# Nanobody variants against a Desulfovibrionaceae Hpt protein

The nanobody (VHH) covers a surface of the Desulfovibrionaceae Hpt protein where two helical stretches meet short strands and the N-terminal loop. This patch offers aromatic side chains, acidic groups and accessible backbone.

Target sequence: MGKRFQVIVDSMLEPVMDRYFEIRYEELEQMEQALVAGDAETIALLGHRLKGSGTSYGFVRLTELGAIIEAAGRDAELEQAREPLAEVRSYLDAVDVVFGEQG

Starting nanobody: EVQLVESGGGLVQPGGSLRLSCAASGRTSSIKAMAWYRQAPGKGRELVAGITIYDATDYADSVKGRFTISRDNAKNTLYLQMNSLRPEDTAVYYCVASLRYGLLAIYNLSSDTSYWGQGTLVTVSS

Predicted structure:
């Protein structure tokens, strides 16, 4: 059980949260397919996007996982992406978003 | 406001099947997750299964492999297919909707972000 499953997100982002999750699941599926295909360039690209989107929305764990996945793709060490990708899926499935204001 | 109406409960023999439905109405675009809870006589409410608007699911250990949660986005309807029913599945089954994202919100329901149906009785008896 991850301990970073409740995240406070800026309430200004509430109108776009559905689309944010939709894109994350779409890109997760693309990364999973790229892993099977041995496509290191796609792993690196989408890992980079996951990292950036995590930072932008405050999903620290997604930033961390994205960085690991990006590095696995850049280094063509694709087995190193397997566990992080599984964790991305479980994180997206479980994460509880609470909207707040930045102080 | 969100309103939830369950249907499909009834009397069934052990080993039988039932399909529960839950129709959601009102501000349904605010629903981010839905669940089935149940309450057996003399017991507290327990989670049976949950599903998010992105189809992530989770199940109580006691029903895994026998029950399947699903939803129809176009009709704002939640389903629970219950197979291989046992006497211990006898309970009032409740449909629940959550305004919070994620499966963890279903485990930690808050009265200000969750809505409950009135329940439908399932009796499994030989």
């Amino acid at each position: 059980m991850g301990k970073r499953f409740q995240v406070i997100v800026d309430s200004m982002l509430e109108p776009v949260m559905d689309r944010y999750f939709e894109i994350r699941y779409e890109e997760l599926e693309q990364m999973e397919q790229a892993l099977v295909a041995g496509d290191a360039e796609t792993i690196a690209l989408l890992g980079h996007r996951l990292k950036g989107s995590g930072t932008s929305y405050g999903f620290v764990r997604l930033t961390e996982l994205g960085a690991i996945i990006e590095a696995a793709g850049r280094d063509a060490e694709l087995e190193q992406a397997r566990e992080p990708l599984a964790e991305v899926r479980s994180y997206l499935d479980a994460v509880d978003v609470v909207f707040g204001e930045q102080g | 406001e969100v309103q939830l109406v369950e249907s499909g409960g009834g009397l069934v023999q052990p080993g039988g099947s039932l399909r529960l439905s839950c129709a959601a109405s009102g501000r349904t675009s605010s629903i981010k997750a839905m669940a089935w809870y149940r309450q057996a006589p003399g017991k507290g409410r327990e989670l049976v299964a949950g599903i998010t608007i992105y189809d992530a699911t989770d199940y109580a250990d006691s029903v895994k492999g026998r029950f399947t949660i699903s939803r129809d986005n176009a009709k704002n309807t939640l389903y629970l297919q219950m197979n291989s029913l046992r006497p211990e599945d006898t309970a009032v089954y409740y449909c629940v909707a959550s305004l919070r994202y994620g499966l963890l919100a279903i485990y930690n329901l808050s009265s200000d972000t969750s809505y409950w149906g009135q329940g439908t009785l399932v009796t499994v008896s030989s």

Numbering runs sequentially along each chain rather than by an antibody scheme. Each step applies one mutation to the working design, the best variant so far. All structures and outcomes are computational predictions, and none has been measured in an experiment.

## Step 1: L to N at position 104

In CDR3, L104 rests against target F5 and A94 and shares a backbone hydrogen bond with A94. The mutation is expected to enhance affinity and is carried forward. N104 keeps that bond and adds side-chain hydrogen bonds to the backbone of target K3 and A94, which probably outweigh the lost F5 contact.

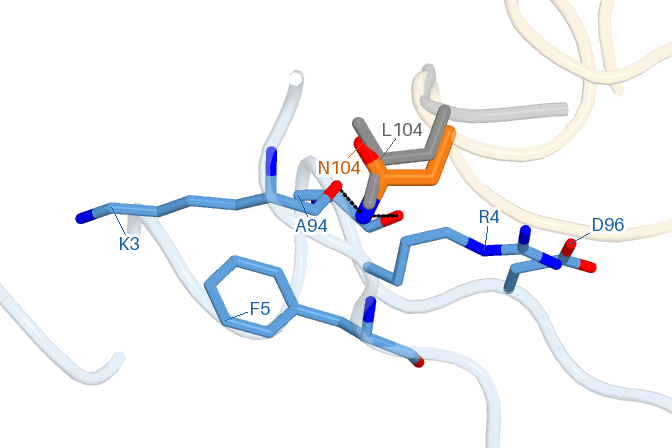
L to N at position 104, with the old side chain gray, the new one orange, and target K3, F5, A94 and their neighbors blue. Here and below, any dashes link polar atoms that lie close in one sampled model; a bond that most other predictions lack is treated as absent in the text.

## Step 2: Y to F at position 54

Y54 in CDR2 lies against target F21 and Y25 and hydrogen-bonds to the D18 backbone. With F, the variant ranks far higher and becomes the working design. The ring contacts target F21, E22 and Y25, suggesting that packing matters more here than a hydroxyl, which is costly to strip of water.

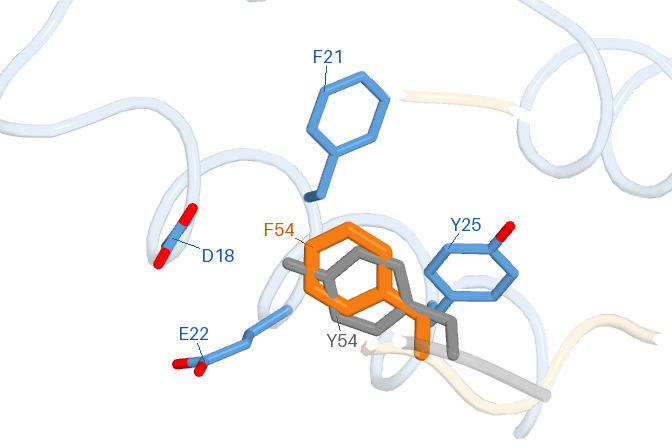
Y to F at position 54, beside target D18, F21, E22 and Y25.

## Step 3: K to H at position 32

K32 in CDR1 forms a salt bridge with target D18. The variant is far inferior by the score, so K32 stays. H32 makes only a hydrogen bond to D18, and the shorter, mostly neutral side chain is probably a poorer partner for the carboxylate.

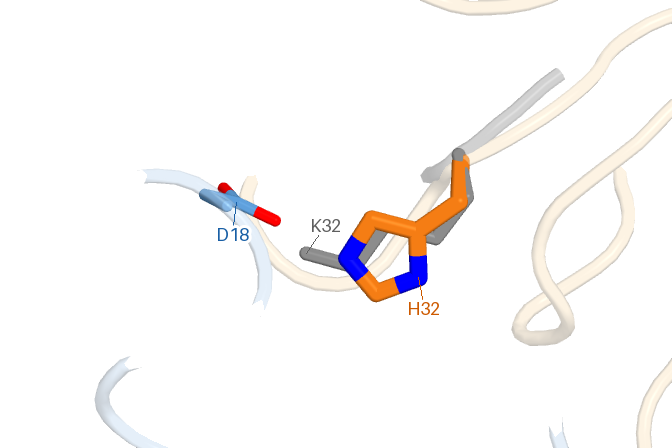
K to H at position 32, with target D18.

## Step 4: T to N at position 52

T52 in CDR2 only grazes target D93. The modelled interface deteriorates sharply with N, and T52 is retained. N52 has marginal contact with target Y25 and D93, which does not explain the loss.

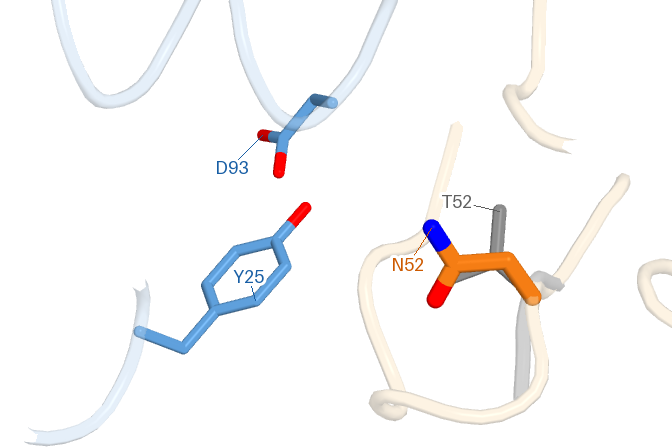
T to N at position 52, near target Y25 and D93.

## Step 5: N to V at position 104

Binder N104 sits against target A94, bonding to its backbone through both main chain and side chain. V ranks lower and is dropped. It keeps the main-chain bond and regains contact with target F5, but that packing apparently cannot replace the side-chain hydrogen bond.

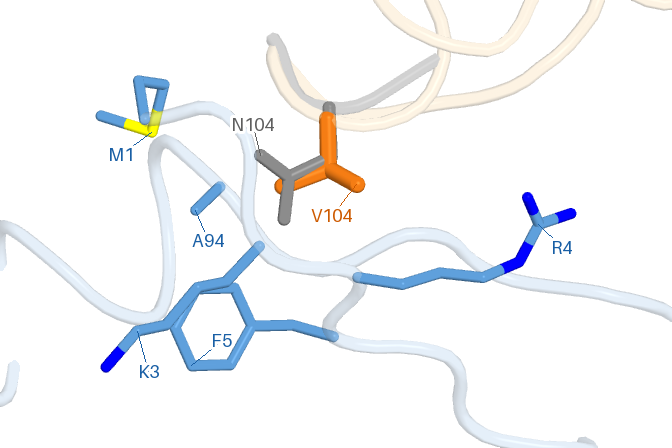
N to V at position 104, with target M1, K3, R4, F5 and A94.

## Step 6: T to V at position 52

V puts a methyl in place of the hydroxyl of binder T52, at the fringe of target D93. This is expected to reduce affinity greatly and is not kept. Contact with D93 remains faint. Since N also fares poorly, T may support the shape of CDR2, though the contacts do not show this.

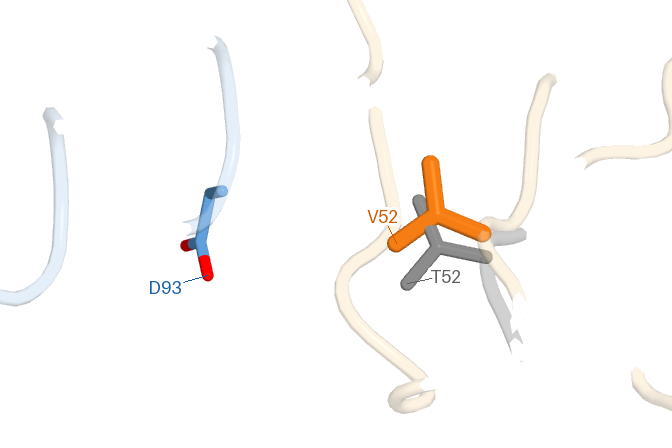
T to V at position 52, near target D93.

## Step 7: I to Y at position 53

I53 in CDR2 scarcely reaches target D18. Y is inferior by the score, leaving I53 in place. The larger ring has similarly little contact with D18, so the cause is unclear.

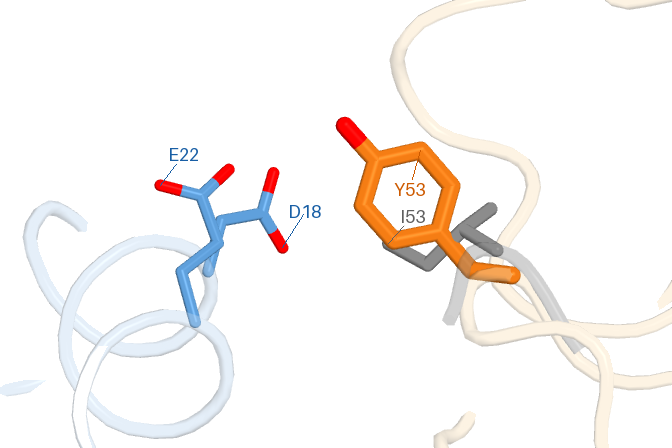
I to Y at position 53, with target D18 and E22.

## Step 8: N to S at position 104

This mutation shortens binder N104, whose amide bonds to the backbone of target A94. The ranking is essentially unchanged, and N104 stays. S104 loses packing against A94, while binder Y107 gains contact with target M1. Both hydrogen bonds to A94 persist, so a hydroxyl seems able to stand in for the amide.

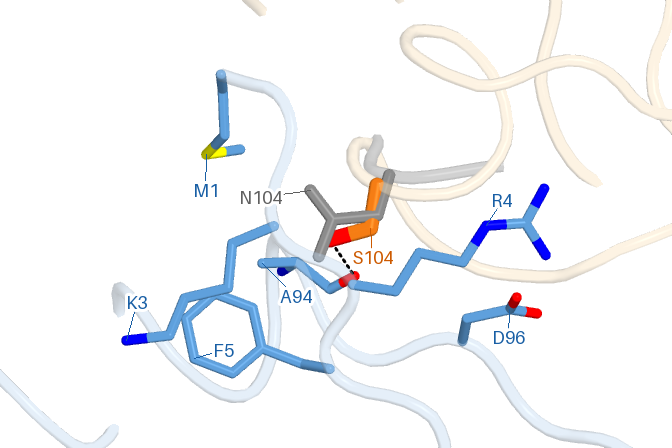
N to S at position 104, among target M1, K3, R4, F5, A94 and D96.

## Step 9: Y to H at position 101

Y101 in CDR3 nestles among target M17, D18, F21, V97 and F99, hydrogen-bonding to the side chain and backbone of D18. The modelled interface deteriorates, so Y101 remains. H101 retains a bond to D18 but packs only against F21 and V97, and probably fills the site less well.

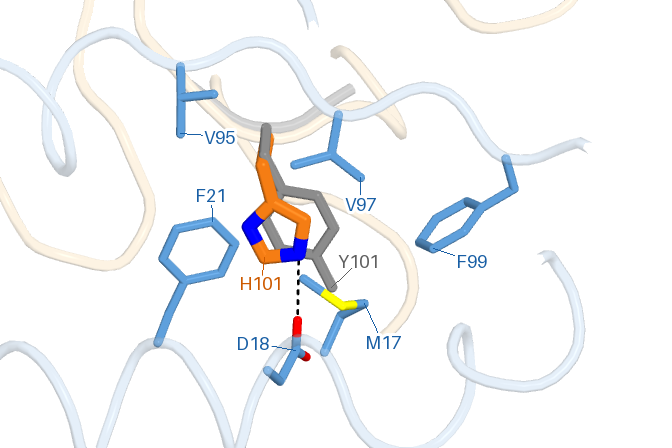
Y to H at position 101, with target M17, D18, F21, V97 and F99.

## Step 10: G to V at position 102

G102 in CDR3 brushes target D93, A94 and V95. The V variant ranks far lower and is set aside. It cannot be placed reliably on the target. A branched side chain may crowd the interface or prevent a loop conformation that glycine allows.

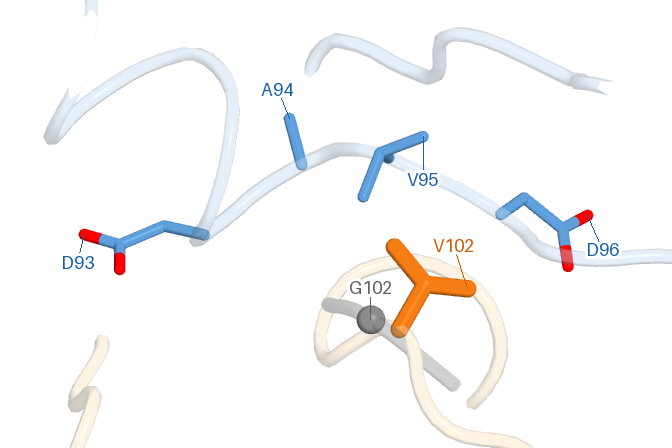
G to V at position 102, near target D93, A94, V95 and D96.

## Step 11: N to A at position 104

This mutation removes the amide that links binder N104 to the backbone of target A94. It is expected to reduce affinity, and the working design keeps N. Only the main-chain bond to A94 survives, again pointing to the value of a polar side chain.

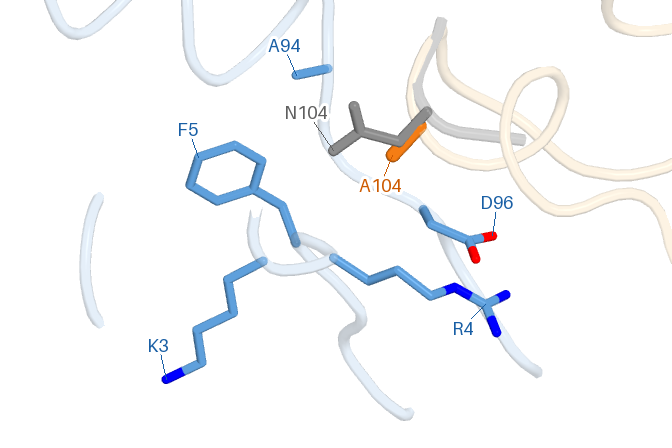
N to A at position 104, with target K3, R4, F5, A94 and D96.

## Step 12: I to R at position 53

R replaces binder I53, which has only glancing contact with target D18. The two rank about level, so I53 stays. R53 forms a salt bridge with D18, but may add little because binder K32 already pairs with that charge.

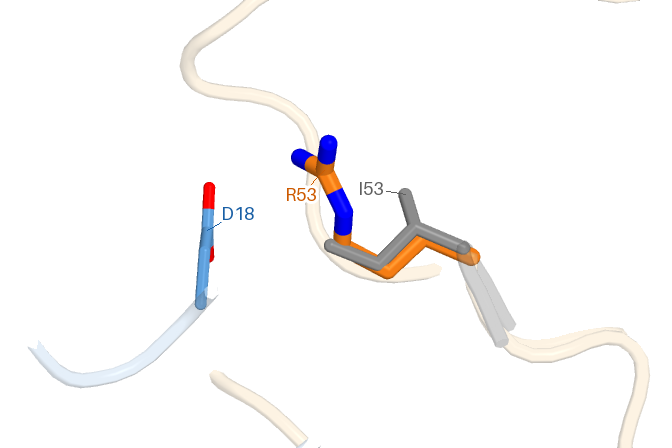
I to R at position 53, beside target D18.

## Step 13: N to D at position 104

Binder N104, bonded to the backbone of target A94, becomes an acid of similar shape. Predicted affinity is much the same, and N104 is retained. D104 keeps the packing and main-chain bond with A94, while its side chain bonds to the backbone of target F5. Which backbone group it reaches appears to be secondary.

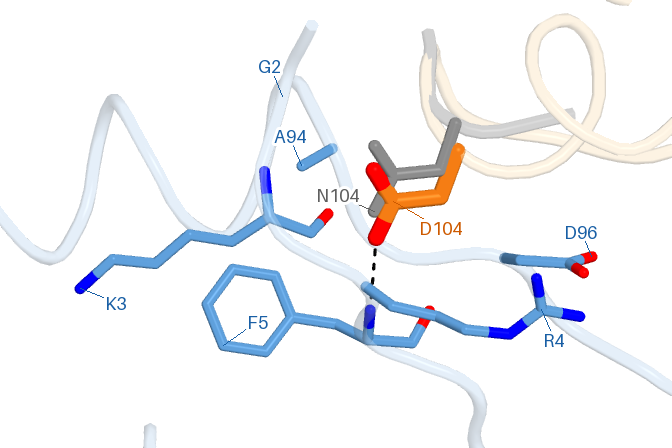
N to D at position 104, among target G2, K3, R4, F5, A94 and D96.

## Step 14: A to R at position 56

A56 in CDR2 rests against target D93. R is superior by the score and joins the working design. R56 forms a salt bridge with D93 and lies along target Y25 and R89, gains that probably outweigh repulsion from R89. CDR3 contacts also shift: Y101 gains a backbone hydrogen bond to target R4, and N104 loses its bonds to target A94 while picking up contact with G2 and K3.

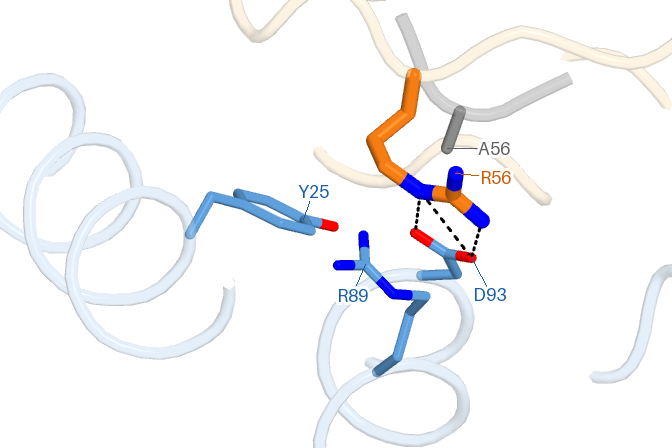
A to R at position 56, with target Y25, R89 and D93.

## Step 15: L to T at position 103

L103 in CDR3 leans on target D93, and their backbones share a hydrogen bond. T is far inferior by the score, so L103 stays. The model gives no dependable binding arrangement, possibly because a short, beta-branched residue disturbs the backbone pairing.

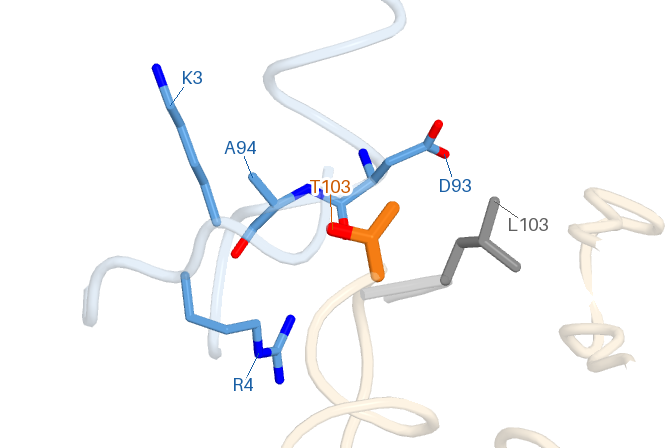
L to T at position 103, overlaid on the earlier design's pose, with target K3, R4, D93 and A94.

## Step 16: K to N at position 32

N removes the charge that binder K32 presents to target D18. The variant ranks far lower and is not adopted. Its position on the target is uncertain, but together with the H result, this suggests that the salt bridge is an anchor.

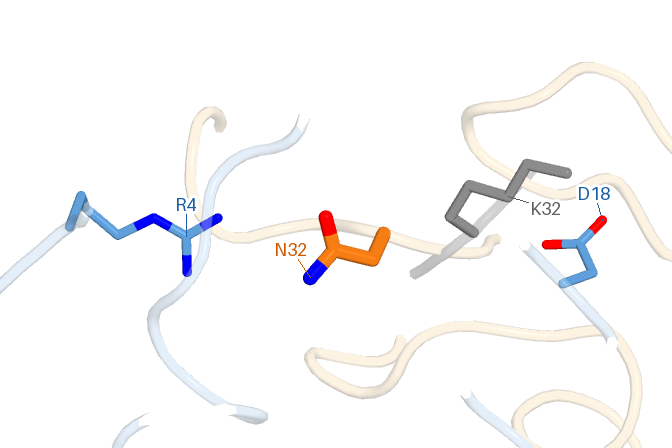
K to N at position 32, near target R4 and D18.

## The final design

The best design combines Y to F at position 54, A to R at position 56 and L to N at position 104. It ranks far higher than the start, and its interface is predicted with confidence.

Final nanobody: EVQLVESGGGLVQPGGSLRLSCAASGRTSSIKAMAWYRQAPGKGRELVAGITIFDRTDYADSVKGRFTISRDNAKNTLYLQMNSLRPEDTAVYYCVASLRYGLNAIYNLSSDTSYWGQGTLVTVSS

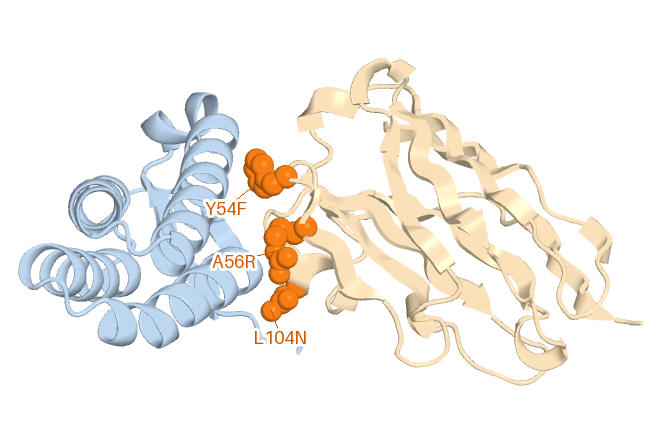
The final complex, with the target pale blue, the binder pale orange, and side chains that differ from the start as orange spheres.

## What this target wants from a binder

The predictions favor long, positive side chains facing the target's acids: binder K32 at D18 and R56 at D93. Binder R100, never varied here, similarly pairs with target D96. Another positive charge aimed at D18 from position 53 brings no clear gain.

Around target F21, the models favor aromatic packing, with F over Y at binder position 54 and Y over H at 101. Position 104 suits a small polar residue that can bond to target backbone. N, S and D rank alike, and the final N104 reaches the backbone of target K3.

The changes to avoid, by these predictions, are nonpolar residues at binder position 104, Y at 53 and loss of the charge at 32. Binder T52, G102 and L103 are best kept: every replacement tried ranks far lower, even though T52 and G102 hardly contact the target.